Designing a minibinder for a Prevotella DUF3256 protein

A tryptophan on a strand is the landmark of this site on the target, a DUF3256 domain-containing protein from Prevotella. Loops rich in proline and leucine supply much of the remaining surface.

Target sequence: MKKIFLILLVSFSLLPLNAQNMRQIWLEMPDSIVPYLNRSLRTELADYVTMGMKSEVMNALRDTTRIEKLTDDYILVQLSNATKLEIKSLDASTIVMVQTWCGPLAESKLSLFSNNWEAKPLNIDVSPIFVKPDTMSQQRYSELLDMANITMNEFQLSVKDNSLTIKYSVPLLSSTDKKEMQAILRQRKLNWNGTTFK

Starting binder, 78 residues: MKDIIKNLTDKEKIKEFGKLLIEKLEEALKNNSDKEEIEELIDYFNLFIFMAVKLSDYGADEYLPYILKMQELVKKFQ

A model of the two together, with the target as the first chain:
């Protein structure tokens, strides 16, 4: 039996294919992105998850930061009582980050980076979709559209696929107008195509 | 509404709006203001978040103390 075959088999089995996973992406995040949560604190949070412990720390704003979910390609972090952070590895060269600030309504910021945290341009259409119900007059629909001068966008990533959900809200409305605005607004679900979400 | 938004594009004016809104929320608690007045203040809190996020480069960290204080106050009406 030739020993050359065994040596070649062992050589292939010993090559680690340790691509960057979400733990490493999290640890390598520049401190400037979340200045109140340095690398030491991010390491502690990730270690708690690995140990099966409650993952939380006190951040530099004296508020609690908690990792809510950490998988090979996704992390959800409650950064403070008012903010959350999601990061997903979309492919070998691209990660997406969603930061959300919460009042009664929420507003999000969407960013792309390389897996080494170099900023990448993103050209995305996040315009809201309005649909007139059959029961609503055209005049009332037009009035509601005029009220939607400011539209707040809450972004949400998916654990299981590379989709982006956008939920829209309009601030500064009466109770009646809120209900009717909700009836004409549609949420959007966009899919990663290798360059943007569509 | 356009004049308010134009005046709030300045970073310092957004901070002034945040301080004023906190004062109004505190007054509303002290004076037991009616439901409509509280709901209007809560809507201005939403506008504050929108402007704070839109005018930030990589998040609204500078405005986070105002957002946290406003959340604390709004919880007291609920």
């Amino acid at each position: 039996m030739k020993k050359i075959f065994l040596i070649l088999l062992v050589s292939f089995s010993l090559l680690p294919l340790n691509a960057q996973n979400m733990r490493q992406i999290w640890l390598e995040m520049p401190d400037s992105i979340v200045p109140y949560l340095n690398r030491s604190l991010r390491t502690e949070l990730a270690d708690y998850v690995t140990m099966g412990m409650k993952s939380e720390v006190m951040n530099a704003l004296r508020d609690t930061t908690r990792i809510e979910k950490l998988t090979d390609d996704y992390i959800l972090v409650q950064l403070s009582n008012a903010t959350k952070l999601e990061i997903k590895s979309l492919d070998a060269s691209t990660i997406v980050m969603v930061q959300t600030w919460c009042g009664p309504l929420a507003e999000s910021k969407l960013s792309l980076f390389s897996n080494n945290w170099e900023a990448k341009p993103l050209n995305i259409d996040v315009s809201p979709i309005f649909v007139k119900p059959d029961t609503m007059s055209q005049q009332r629909y037009s009035e509601l559209l005029d009220m939607a001068n400011i539209t707040m966008n809450e972004f949400q990533l998916s654990v299981k696929d590379n989709s982006l959900t956008i939920k829209y809200s309009v601030p500064l409305l009466s109770s009646t107008d809120k209900k009717e605005m909700q009836a004409i607004l549609r949420q959007r679900k966009l899919n990663w195509n290798g360059t943007t979400f569509k | 509404m356009k004049d308010i938004i134009k005046n709030l594009t300045d970073k310092e004016k957004i901070k002034e709006f945040g301080k004023l809104l906190i004062e109004k929320l505190e007054e509303a608690l002290k004076n037991n203001s009616d439901k409509e007045e509280i709901e209007e203040l809560i809507d201005y809190f939403n506008l504050f978040i929108f402007m704070a996020v839109k005018l930030s480069d990589y998040g609204a960290d500078e405005y986070l103390p105002y957002i946290l204080k406003m959340q604390e106050l709004v919880k007291k009406f609920q």

All structures and binding effects here come from computation, not measurement.

The binder's third helix lies along target W101, P104, I150, M152 and L172, while its fourth reaches target Y36, L61 and A82. Each variant makes swaps in the baseline, the best binder so far, and they carry forward only if the variant is predicted to beat it.

1. Q: Does the F50N, V53I, A60M variant enhance binding? A: No, predicted binding falls sharply. In helix 3, N50 gains hydrogen bonds to target E107 and T151 but loses the phenylalanine's contact with I150. The larger binder residues I53 and M60 still meet target W101. Lost nonpolar contact or added bulk could be responsible.

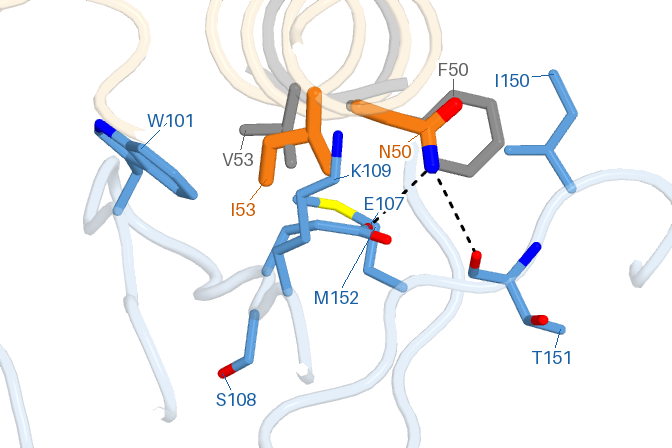
V53I and F50N near target W101, E107, I150 and M152, with old side chains gray, new ones orange and target residues blue. The close-ups each come from a single predicted structure, whose polar contacts are dashed; the text counts only contacts that most of the models share.

2. Q: Would E39S, S56E and D61W strengthen the grip? A: No, modelled binding stays roughly where it was. The new tryptophan in helix 4 reaches target Y36 as well as P35, but binder loop position 56 loses its backbone hydrogen bond to target K109. Position 39 has little contact to lose.

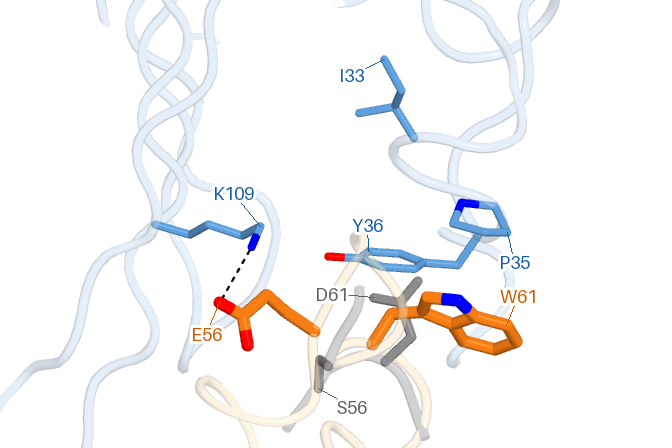
D61W and S56E beside target P35, Y36 and K109.

3. Q: Does the I42E, Y58Q variant hold on more tightly? A: Seemingly yes, by prediction, and it becomes the baseline. E42 in helix 3 rests against target P104, as isoleucine did. Loop residue Q58 gives up the tyrosine's contact with target F113, while binder N46 gains one with target M152. These contacts do not readily explain the gain.

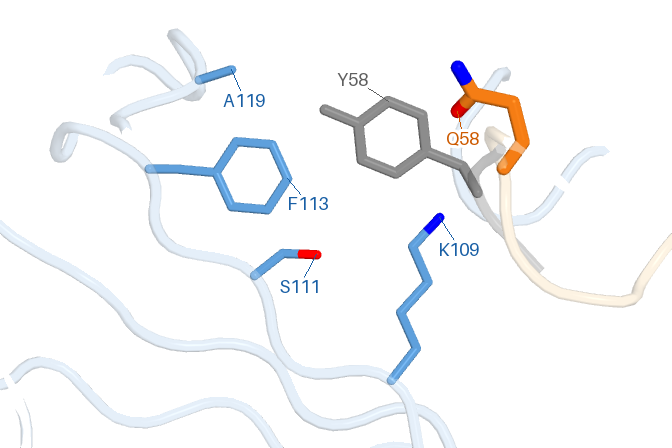
Y58Q near target K109, S111 and F113.

4. Q: Do I4M and D34S enhance binding? A: No, computed binding is essentially unaltered. Neither position, in helix 1 and a loop respectively, has lasting contact with the target before or after.

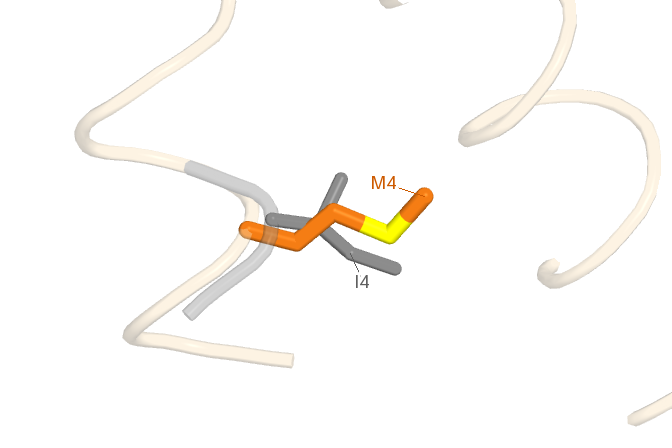
I4M, with no target residue near enough to draw.

5. Q: Would N46S and Q71R strengthen the grip? A: No, the predicted grip hardly changes. Serine in helix 3 preserves the asparagine's hydrogen bond to the target's L105 backbone, though it loses contact with P104. In helix 4, the long arginine hydrogen-bonds to the backbone of target N81 and C102, with no net benefit to the variant.

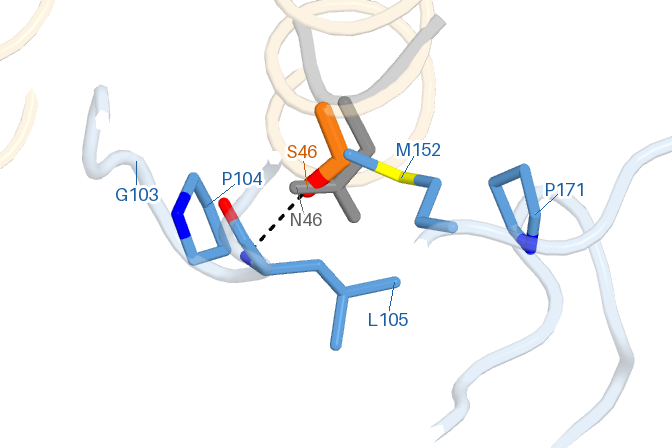
N46S beside target P104, L105 and M152.

6. Q: Does the K54D, D57N variant hold on more tightly? A: Seemingly not; its modelled grip stays similar. The binder sits differently, however. D54 in helix 3 hydrogen-bonds to target Y36 and W101, and loop position 57 trades target K109 for P35. These contacts belong to another arrangement, so they say little about the original one.

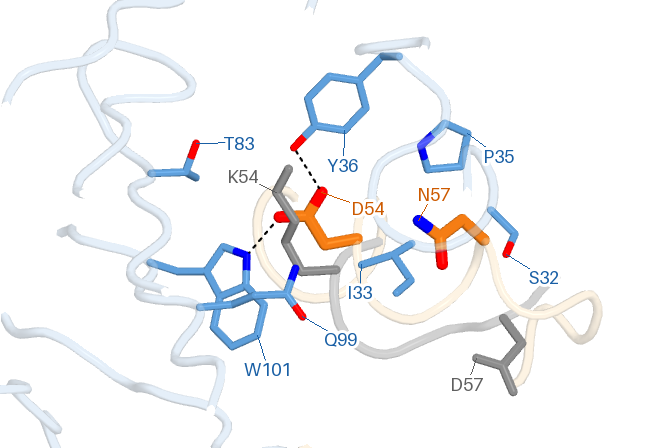
K54D and D57N near target P35, Y36 and W101, with the old binder overlaid on the new pose.

7. Q: Does the K2R, Q58N, Q71R variant enhance binding? A: No, predicted binding is much the same. R71 hydrogen-bonds to the backbone of target N81, C102 and G103, which glutamine only grazed. Binder positions 2 and 58 make little or no contact. Perhaps the new bonds merely repay the cost of taking arginine out of water.

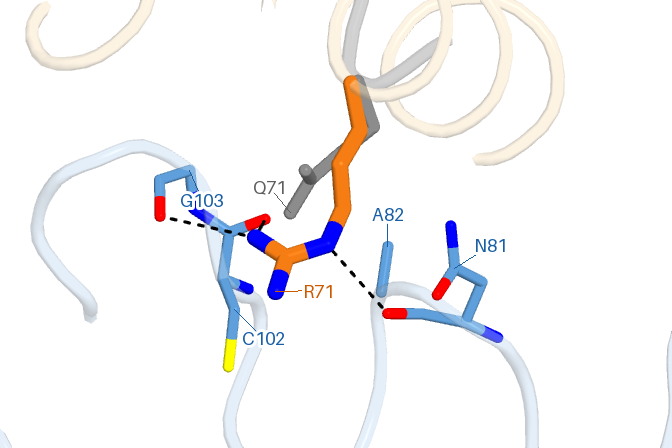
Q71R beside target N81, A82, C102 and G103.

8. Q: Would D57N, D61A and K75F strengthen the grip? A: No, they are predicted to weaken it. Loop position 57 loses its backbone hydrogen bond to target K109. In helix 4, A61 meets target P35, but F75 finds no steady partner. The lost bond or the removal of charged side chains may contribute.

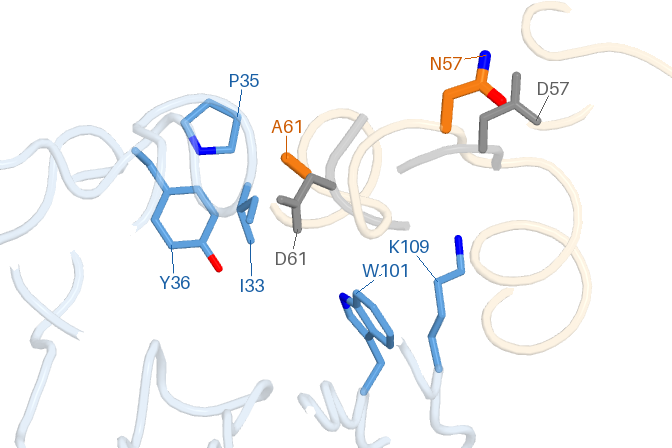
D61A and D57N near target P35, Y36, W101 and K109.

9. Q: Does the D43N, N46S, Q71R variant hold on more tightly? A: Seemingly not; its computed grip stays similar. Neutral N43 in helix 3 loses the salt bridge to target K178, yet stays against L172 and hydrogen-bonds to the L173 backbone. Binder S46 and R71 again bond to the target's backbone. The salt bridge appears dispensable in this combination.

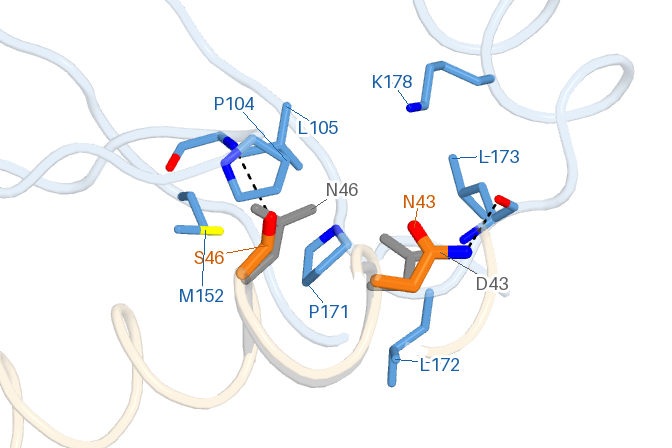
N46S and D43N near target L105, L172, L173 and K178.

10. Q: Do I49V, F50Y and E72K enhance binding? A: Yes, they enhance predicted binding, and this variant becomes the baseline. In helix 3, the smaller V49 keeps target W101 and M152 while releasing C102, and Y50 keeps an aromatic ring against target I150 and M152. Binder K72 lies off the interface. The helix may fit this nonpolar patch better, but no single swap can take the credit.

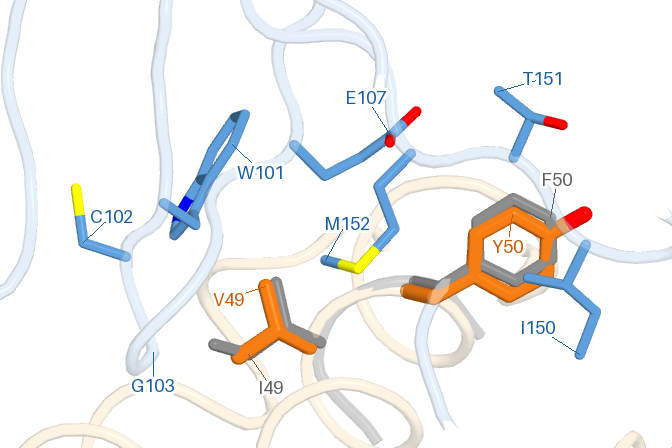
I49V and F50Y beside target W101, C102, I150 and M152.

11. Q: Would N46S, A60G and Q71R strengthen the grip? A: No, expected binding stays roughly level. S46 retains the bond to target L105, and R71 again reaches the target's backbone. Glycine, lacking alanine's methyl group, nearly loses target W101, but binder D61 and I67 settle against that ring, possibly compensating.

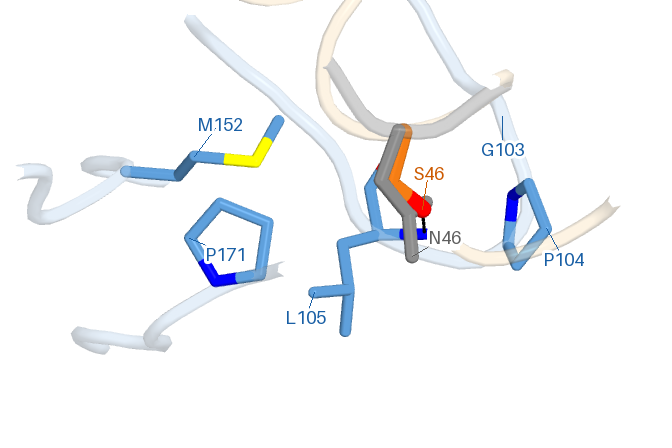
N46S near target P104, L105 and M152.

12. Q: Does the M51F, A60G, Q71R variant hold on more tightly? A: Seemingly not; the predicted hold is similar. F51 in helix 3 makes a new contact with target I150, while G60 and R71 behave much as before. Binder Y44 and V53 lose contact with target L172 and K109 respectively, so gains and losses may cancel.

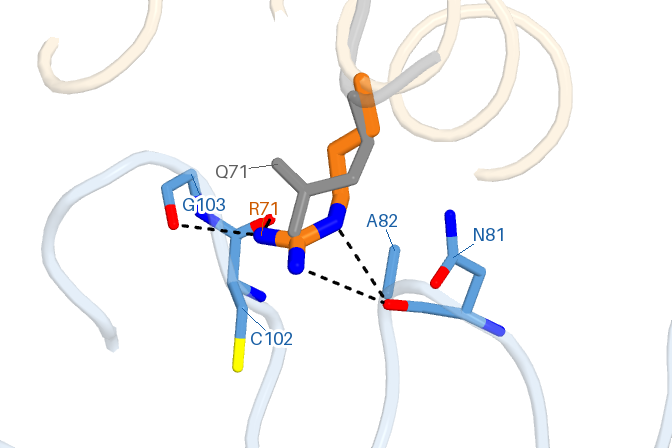
Q71R near target N81, A82 and G103.

13. Q: Does the Y50A, I67V, K75I variant enhance binding? A: No, it reduces computed binding. A50 still touches target M152 but cannot span to I150. In helix 4, V67 meets target A82 and I75 has no steady partner. The missing ring is a plausible cause, since the F50N variant loses the same contact.

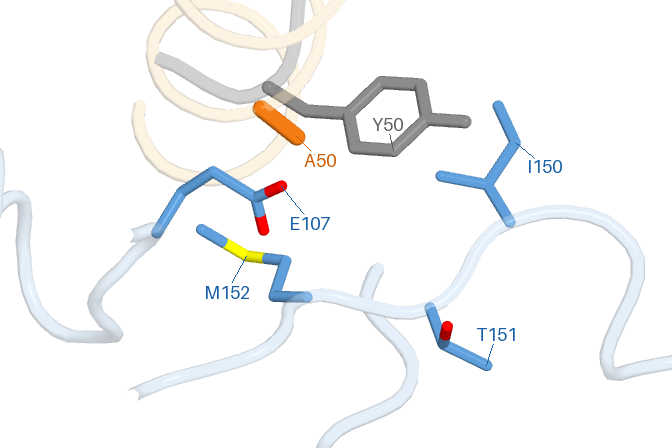
Y50A beside target E107, I150 and M152.

14. Q: Would N46V, V53M and A60F strengthen the grip? A: No, the modelled grip weakens greatly. Valine's side chain cannot hydrogen-bond, and the link to target L105 disappears. M53 lies along target E107 to K109, and F60 spreads from target W101 to T83. The binder shifts, and its D43 loses its bonds to the target's L172 and L173 backbone. The extra bulk may be displacing the helices.

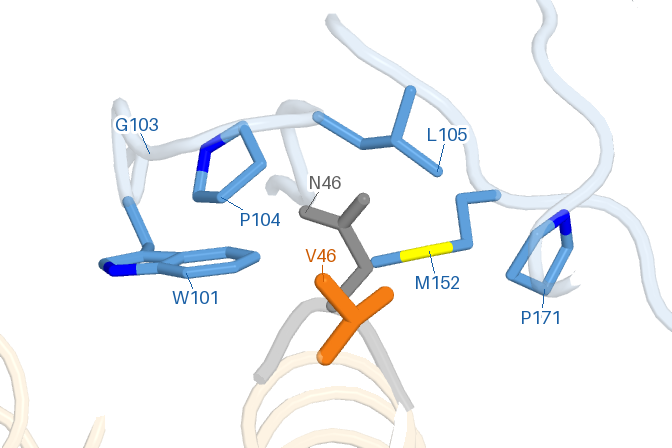
N46V near target W101, P104, L105 and M152.

15. Q: Does the K54H, L64Y, Q71S variant hold on more tightly? A: Seemingly not; its predicted grip loosens. H54 replaces a salt bridge to target E107 with a hydrogen bond. In helix 4, Y64 keeps target Y36 but exchanges L61 and T83 for W101, while binder S71 remains peripheral. Leucine may suit that patch better, although the lost charge could also matter.

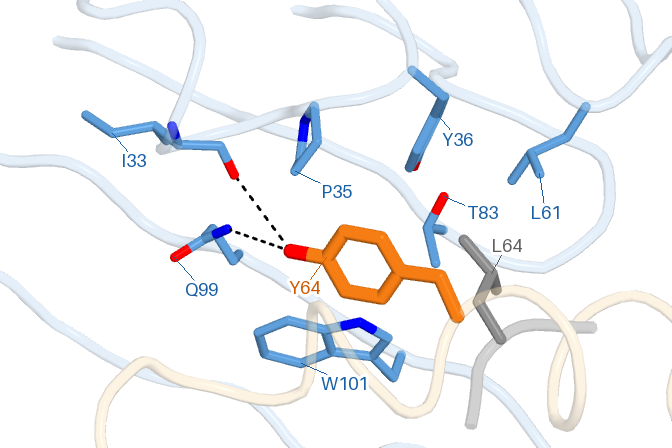
L64Y among target Y36, L61, T83 and W101.

16. Q: Do E39V, Y50Q and V53S enhance binding? A: No, predicted binding declines. The binder takes a different pose, with Q50 leaving target I150 and M152 for W101, and neither S53 nor V39 engaging the target. Making positions 50 and 53 more polar probably removes surface that seats helix 3.

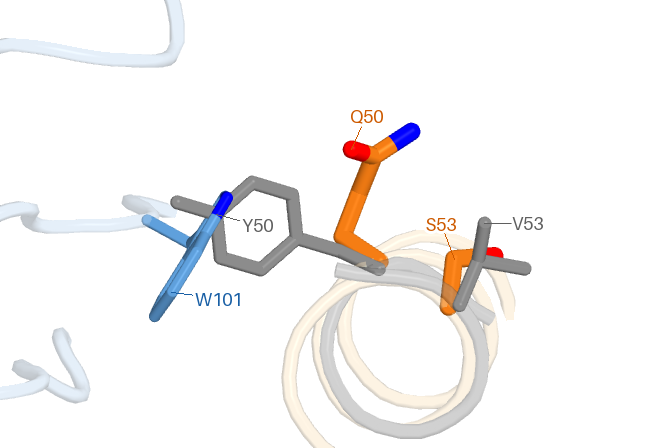
Y50Q and V53S with target W101, the old binder superimposed on the new pose.

17. Q: Would N46F, Y50K and L64M strengthen the grip? A: No, the computed grip is far weaker. F46 touches a broad stretch of the target but forfeits the L105 hydrogen bond. K50 forms a salt bridge with target E107, and M64 leaves target Y36, L61 and T83 for W101. The binder shifts, drawing its F45 off target G103 and P104. The new contacts apparently cannot replace the old fit.

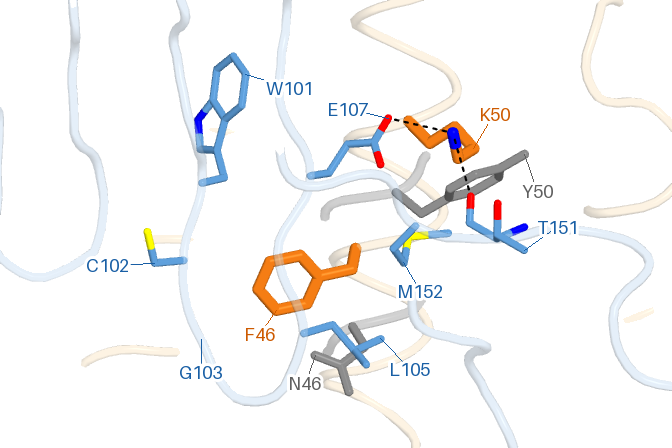
N46F and Y50K near target W101, L105, E107 and M152.

The best design overall is variant 10, which carries I42E, I49V, F50Y, Y58Q and E72K. It is predicted to bind better than the start, and its interface is modelled with confidence.

Final binder: MKDIIKNLTDKEKIKEFGKLLIEKLEEALKNNSDKEEIEELEDYFNLFVYMAVKLSDQGADEYLPYILKMQKLVKKFQ

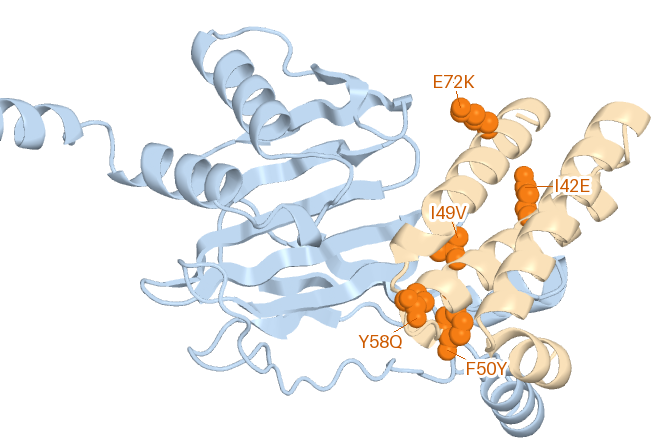
The final complex, with the target pale blue, the binder pale orange and side chains that differ from the start as orange spheres.

What does this target want from a binder? Because the swaps come in groups, each preference is an inference. The predictions favor an interface carried by helix 3, with an aromatic ring at position 50 over target I150 and M152, and compact nonpolar residues at 49 and 53 against target W101. They favor a small polar residue at 46, asparagine or serine, bonded to the target's L105 backbone. In the final model, binder D43, Y44 and L47 gather around target L172, and binder K54 pairs with target E107.

On helix 4, the predictions favor a small residue at 60 beside target W101 and leucine at 64 against target Y36, L61 and T83. Variants with arginine at 71 gain hydrogen bonds without a predicted advantage. The changes to avoid are those that recur in variants with weaker predicted binding: removing the ring at 50, placing a nonpolar residue at 46, enlarging 53 or 60, and replacing the leucine at 64.